Scientist: The target is a DUF4843 domain-containing protein from a Flavobacteriales bacterium.

Target sequence: MRTITTIGVCLGLLVLTGCYKDEVDVAALNTNPWDPDYTGPAFIEVVDERTAGPFPGGVFNQELTIKVDLNVLPVSSSITLRVVDQATGIAFDPVPQQAPGSDTFEFIHFNVTPGVETCYAIAVEVQFSTTRSETYCATP

Starting minibinder: SKRRYVREAAGKEYILEVEELPPFVKYGDILLYHLRIFEDGELLMDRKAHITEKTLYSIIAMIFGIPN

Structure prediction before any mutation:
């Protein structure tokens, strides 16, 4: 009976494949910061916050020093920060890297109102990719 | 290229000096400006900012109104 023998071999293979555990928790292993599903360590941090002013016209500026962890986000080209006002969706001027290999960026939000909170959505951009945003909220 | 704007406000003289510098990294319309503001000859602000020319003129308009 050739059918019984064929079934026996197929069942044996199915049992072996069914017992094989090659499942990996993809979410726990997603260390690619350019992946929208990235779950690894944070790589954007506001390390200083300053309010400057008053200037003429009663103007104040909110200054942020932003650090990018280049060990988490290794790049072979220059990087740029993209900053968006989270409430309005309005983008600020992009902040290019200040020097080759620099991990620190100086961002200025001109003409802020003291006591009024702004939440910034901050992302890193290379030529063809942008990271997930990290939110930072500051009150000048 | 250097630009200078002067304004009197609240009995004080304000001067904005704007100098365009070569950027460290070329990125679209973003330029590098050295911005200095003086109040009666005293330096109040000395910052380098990566901004567009459009943003620069908005700052000038907000702080200095109609430049002299």

Colleague: Every structure and binding outcome here comes from computation, not from measurement.

Scientist: For predicted binding, is the binder's Y27I mutant an upgrade or a downgrade?

Colleague: A downgrade. Tyr27, in a binder loop, rests against the target's Thr80, Pro94 and Pro96 and hydrogen-bonds to its Arg82 and Glu125. Isoleucine has neither the ring nor the hydroxyl, which may explain why the mutant finds no reliable pose. The starting design remains the reference.

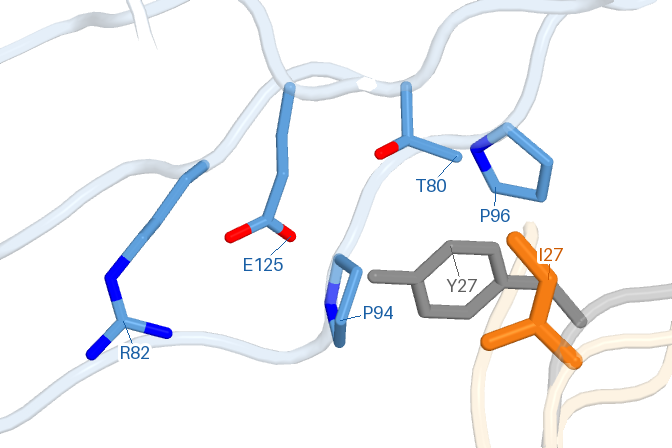
Y27I beside target Thr80, Arg82, Pro94, Pro96 and Glu125, with the old side chain gray, the new one orange and the target's residues blue. Only one of the repeated predictions is pictured each time, with dashes for its possible hydrogen bonds; only those that persist from model to model count as bonds in the text.

Scientist: Is the binder predicted to improve with R7S+Y27N+T52N?

Colleague: It appears not; binding worsens, and the pose is uncertain. Besides losing Tyr27, the binder replaces Thr52, a loop residue hydrogen-bonded to target Asp93, and Arg7, which only grazes target Gly57. The tyrosine is a likely suspect, but the effects cannot be separated.

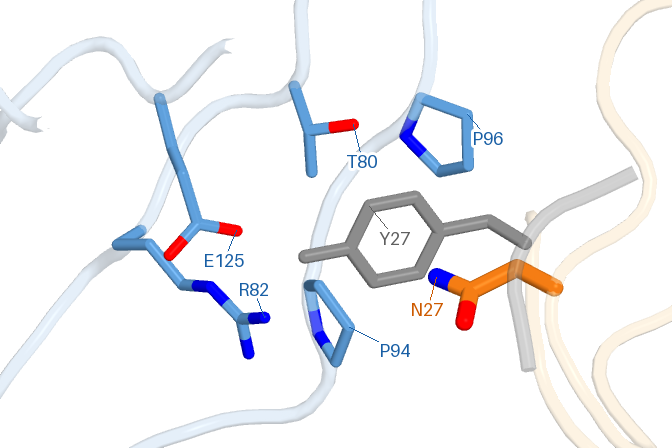
Y27N with target Thr80, Arg82, Pro94, Pro96 and Glu125.

Scientist: In the model, does F24Y tighten or loosen the complex?

Colleague: It tightens the complex. The binder's loop residue Phe24 lies against target Gln98 and Ala99. Tyrosine extends that contact to Gln97 and Pro100, although binder Val25 leaves target Ser78. Broader coverage of this target loop may account for the gain. This mutant becomes the reference.

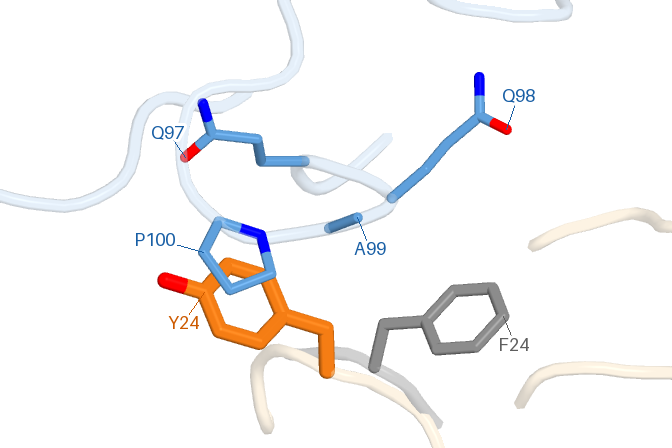
F24Y with target Gln97, Gln98, Ala99 and Pro100.

Scientist: Summarise the predicted consequence of V25L+Y27T+H50R.

Colleague: Greatly reduced binding, with no dependable pose. Binder Val25, Tyr27 and, from the fourth strand, His50 all touch target Pro96, with His50 also meeting Gln98. Changing them together probably disrupts the fit around that proline, though none can be blamed alone.

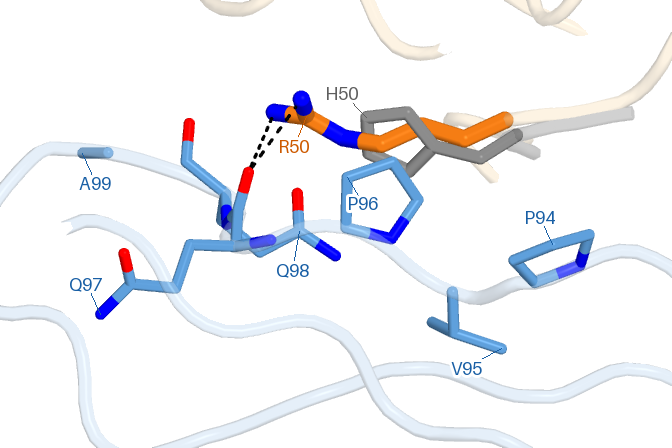
H50R beside the target stretch from Pro94 to Ala99.

Scientist: Is V25F alone a predicted upgrade or downgrade?

Colleague: A large downgrade. The binder's small Val25 sits against target Pro96, and with phenylalanine the model cannot place the binder convincingly. I infer that this loop position has little room for a bulky ring.

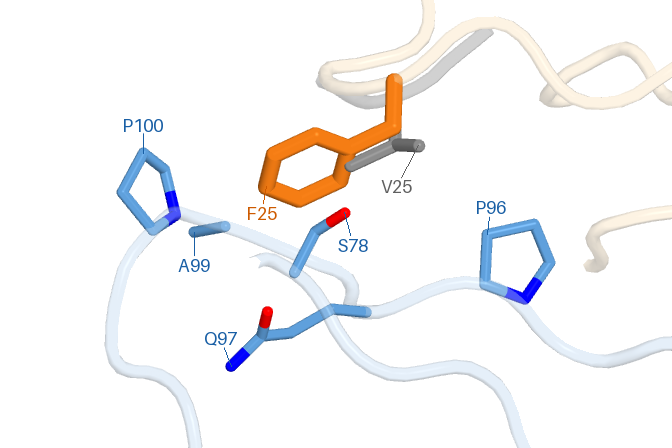
V25F with target Ser78, Pro96, Gln97, Ala99 and Pro100.

Scientist: Does A49V improve the binder in the predictions?

Colleague: It appears not; little changes. Ala49, on the binder's fourth strand, scarcely reaches target Ile108, whereas valine packs against it. Binder His50 also gains target Val95, but binder Met45 loses target Phe55, so the changes may cancel. The reference keeps alanine.

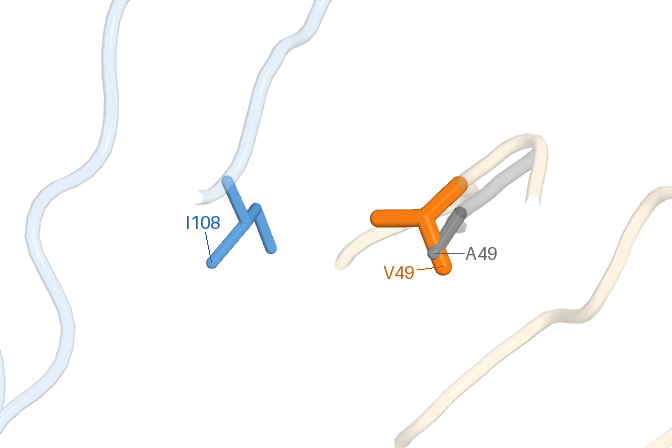
A49V with target Ile108.

Scientist: Does R7V+I30K+M45L tighten or loosen the modelled complex?

Colleague: It loosens it greatly, leaving no trustworthy pose. In the reference, binder Arg7 touches target Pro56, Met45 touches target Phe55, and Ile30 lies on target Asp93, Pro94 and Pro96. A charged lysine may suit those prolines poorly despite the nearby aspartate, but the other mutations could matter too.

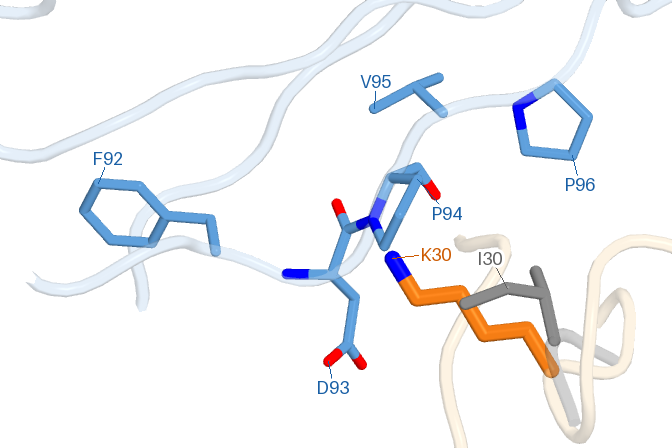
I30K, laid onto the earlier design's pose, with the target stretch from Phe92 to Pro96.

Scientist: What is the expected consequence of Y14W?

Colleague: Enhanced binding. Tyr14, on the binder's second strand, contacts target Pro56, while the larger tryptophan covers Phe55 as well, plausibly burying more nonpolar surface. Elsewhere, binder Leu44 gains a backbone hydrogen bond to target Arg50, and binder Arg47 moves away from that like charge, though binder Thr52 loses a hydrogen bond to target Asp93. The reference now carries F24Y+Y14W.

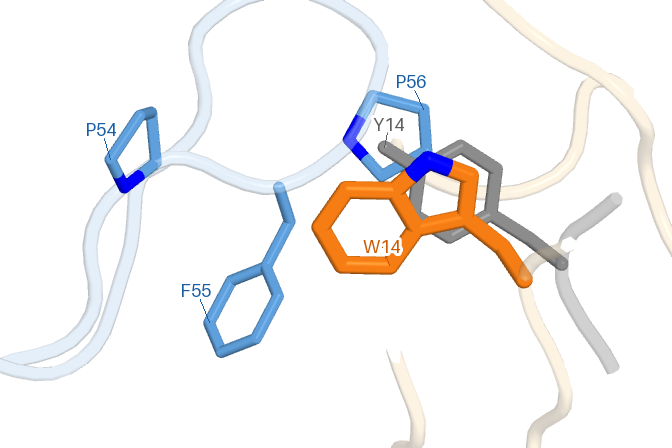
Y14W with target Pro54, Phe55 and Pro56.

Scientist: On this reference, is A49V a predicted upgrade or downgrade?

Colleague: Neither; a sideways move. Valine again turns a marginal touch on target Ile108 into packing, while binder Arg47 drifts back toward target Arg50. The added contact seems to buy little, and alanine stays.

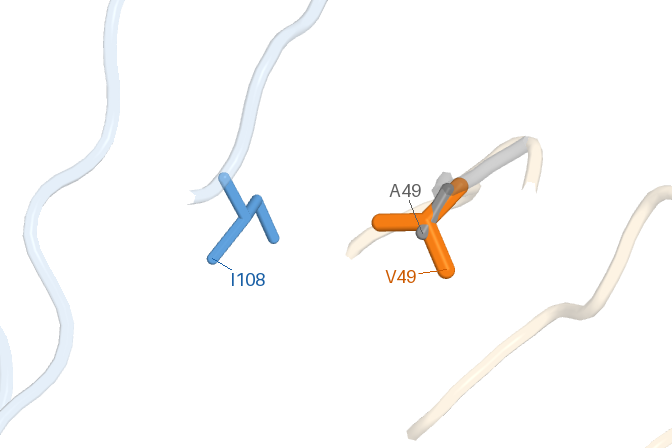
A49V beside target Ile108.

Scientist: Is the binder expected to improve with Y27D?

Colleague: It appears not; binding worsens. Aspartate only brushes the target's Thr80, Pro94 and Pro96, and the hydrogen bonds to Arg82 and Glu125 disappear. With isoleucine also falling short, this site seems to need tyrosine's combination of reach, flat ring and polar tip.

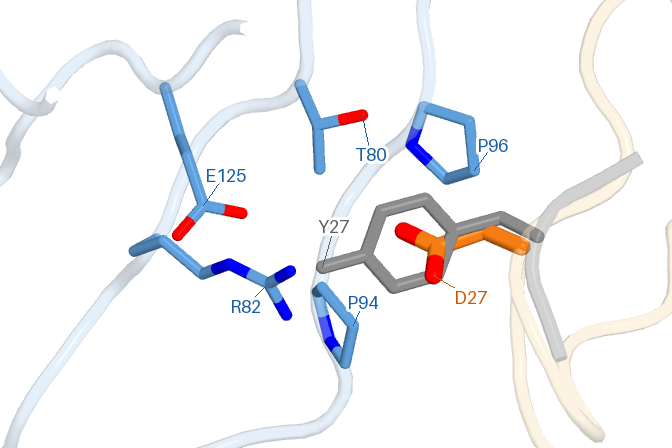
Y27D with target Thr80, Arg82, Pro94, Pro96 and Glu125.

Scientist: In the model, does Y24V tighten or loosen the complex?

Colleague: It loosens it considerably. Valine still touches target Gln98, Ala99 and Pro100, giving up only Gln97. That alone hardly explains so large a drop, but an aromatic ring presumably covers this loop much more fully than a short, branched side chain.

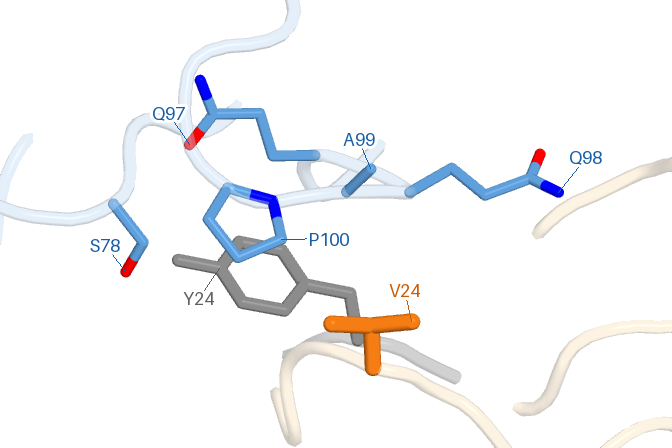
Y24V with target Ser78 and the loop from Gln97 to Pro100.

Scientist: Summarise the computed effect of I63F.

Colleague: Essentially unaltered binding. Ile63, in the binder's helix, contacts target Phe55, Pro56 and Val59, while phenylalanine keeps only Pro56. Binder Thr52 regains contact with target Asp93, which may offset this and other losses. The reference retains isoleucine.

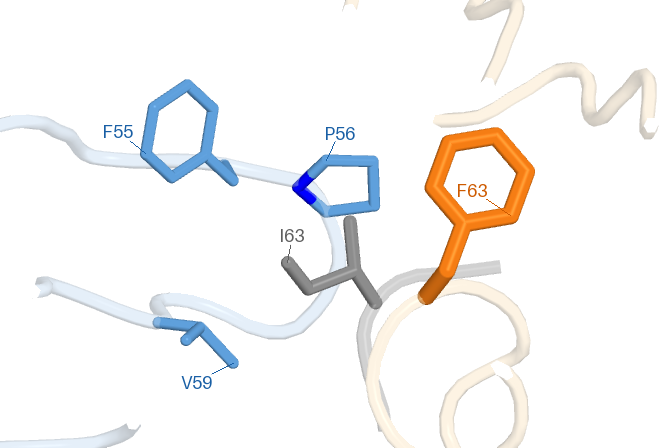
I63F with target Phe55, Pro56 and Val59.

Scientist: Is L44Q an upgrade or a downgrade for predicted binding?

Colleague: An upgrade. Leu44, on the binder's fourth strand, packs against target Phe55 and makes a backbone hydrogen bond to target Arg50. Glutamine only skims both, and binder Arg47 moves close to Arg50, so the contacts do not explain the gain. L44Q joins the reference.

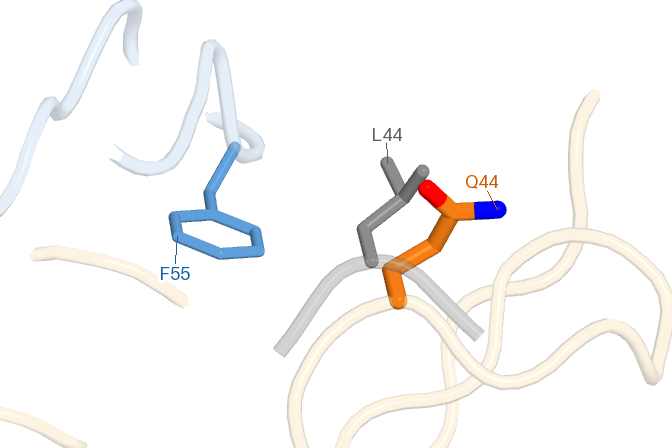
L44Q with target Phe55.

Scientist: Does A49V+I51V+T55R improve the binder in the model?

Colleague: It appears so. In the binder's helix, Thr55 hydrogen-bonds to target Asp93 and touches target Phe110; arginine trades these for a salt bridge with Asp93. On the fourth strand, Val49 packs against target Ile108, while Val51 loses isoleucine's contact with Phe110. Since A49V alone makes little difference, the charge pairing is an attractive explanation, but no mutant isolates it. All three enter the reference.

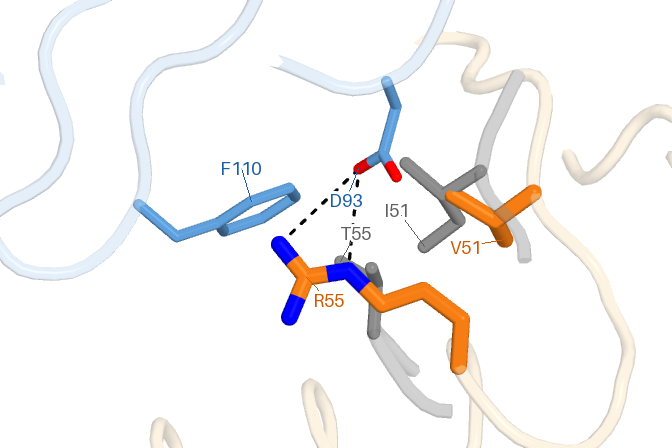
T55R and I51V with target Asp93 and Phe110.

Scientist: Does the reversion Y24F tighten or loosen the modelled complex?

Colleague: Neither; it is about as tight as before. Phenylalanine loses target Ser78 but now covers Gln97 through Pro100, just as tyrosine does. The hydroxyl therefore seems dispensable in this background, with the ring mattering more. Tyr24 stays.

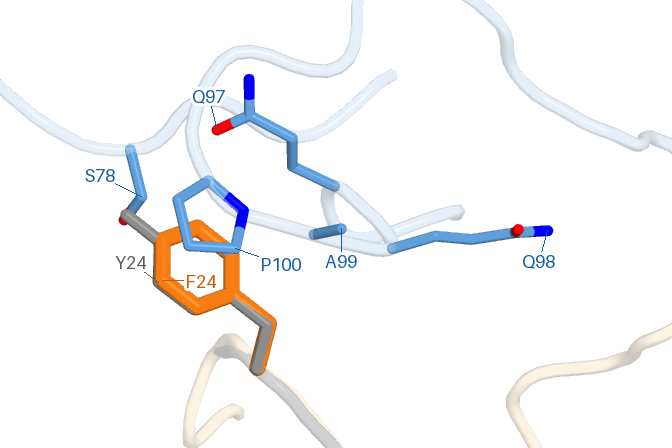
Y24F with target Ser78 and the loop from Gln97 to Pro100.

Scientist: What is the predicted consequence of K48M?

Colleague: Much the same binding. Lys48, on the binder's fourth strand, lies against target Gln98 and makes a backbone hydrogen bond to target Glu106. Methionine preserves both and adds packing on Glu106. A backbone bond needs no charged side chain, which may explain the tolerance. The reference keeps lysine.

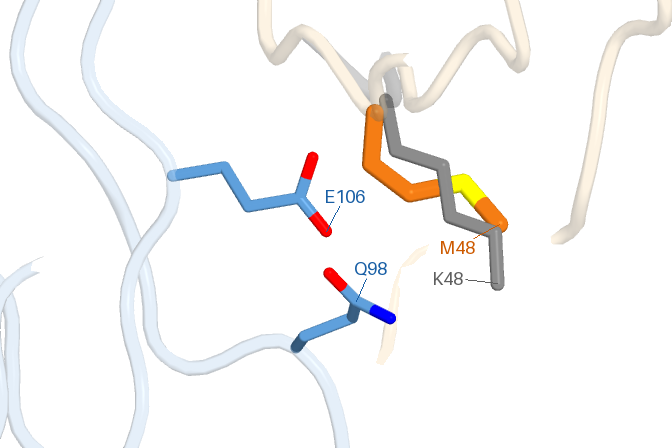
K48M with target Gln98 and Glu106.

Scientist: Is Y24F+L32K+R55D a predicted upgrade or downgrade?

Colleague: A downgrade. Binder Asp55 puts a negative charge beside target Asp93, where arginine forms a salt bridge. Leu32, on the binder's third strand, has no steady target contact; lysine there hydrogen-bonds to the backbone of target Gln98, but binder Lys48 and His50 lose that glutamine. Y24F alone is neutral, so I suspect repulsion, without being able to clear L32K.

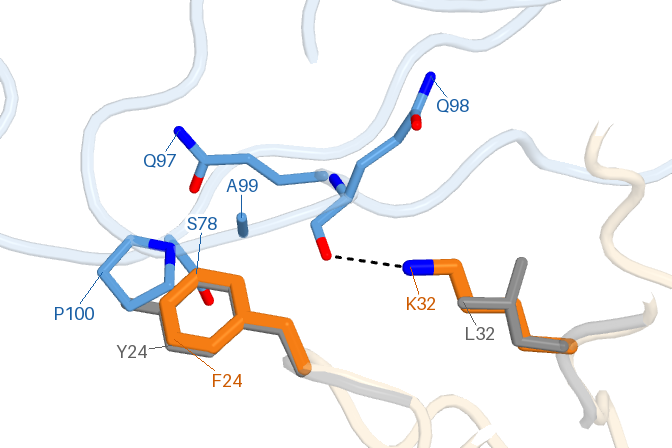
Y24F and L32K with target Ser78 and the loop from Gln97 to Pro100.

Scientist: Is the binder expected to improve with M45F+R47K+F64I?

Colleague: It appears not; binding worsens. On the binder's fourth strand, Phe45 keeps target Phe55 and adds Ile108, while Lys47 keeps the salt bridge to target Glu63 and adds one to Glu106. However, the helix's Phe64 packs on target Pro56, which isoleucine hardly reaches, and binder Ala9 loses that proline too. Uncovering Pro56 may outweigh the gains, though the mutations are not tested separately.

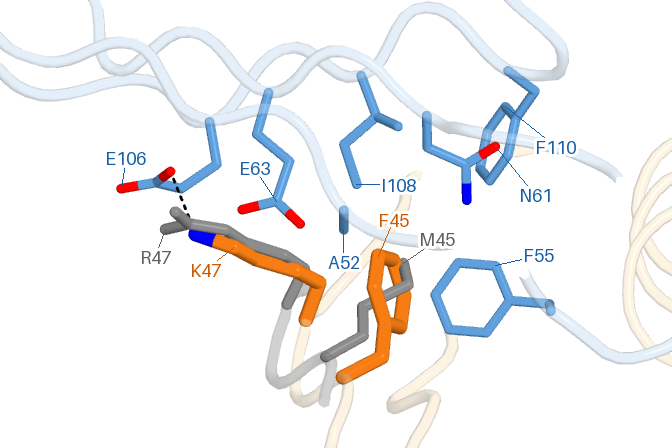
R47K and M45F with target Ala52, Phe55, Asn61, Glu63, Glu106, Ile108 and Phe110.

Scientist: Which design is best overall?

Colleague: The reference carrying Y14W+F24Y+L44Q+A49V+I51V+T55R. It is predicted to bind far better than the starting design, with a confidently modelled interface.

Final sequence: SKRRYVREAAGKEWILEVEELPPYVKYGDILLYHLRIFEDGELQMDRKVHVTEKRLYSIIAMIFGIPN

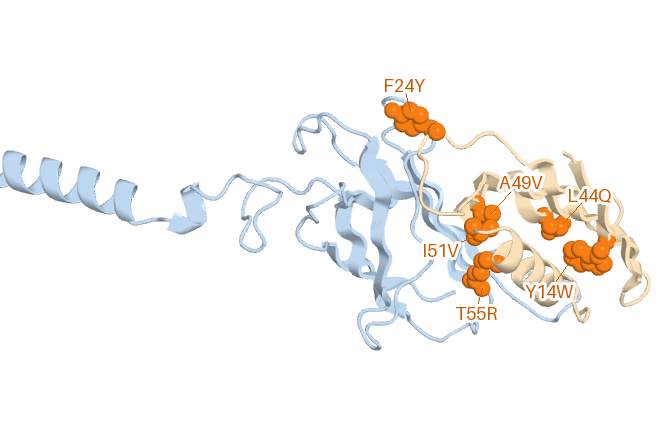
The whole final complex, with the target pale blue, the binder pale orange and side chains that differ from the start as orange spheres.

Scientist: So what does this target want from a binder?

Colleague: Along the target's Pro94 to Pro100 loop, the predictions favor an aromatic ring at binder position 24, a compact valine at 25, and tyrosine at 27, whose hydroxyl reaches target Arg82 and Glu125. Around target Phe55 and Pro56, they favor nonpolar cover, notably Trp14, accompanied by Met45, Ile63 and Phe64 from the binder. Binder Arg47 and Arg55 supply positive partners for target Glu63 and Asp93, although neither is tested alone. Glutamine is preferred to leucine at binder position 44 for unclear reasons, while 48, 49 and 63 tolerate the swaps tried.

The predictions argue against losing the ring at binder position 24 or 27, adding bulk at 25 and, more tentatively, placing lysine at 30, facing target Asp93 with an acid or uncovering target Pro56.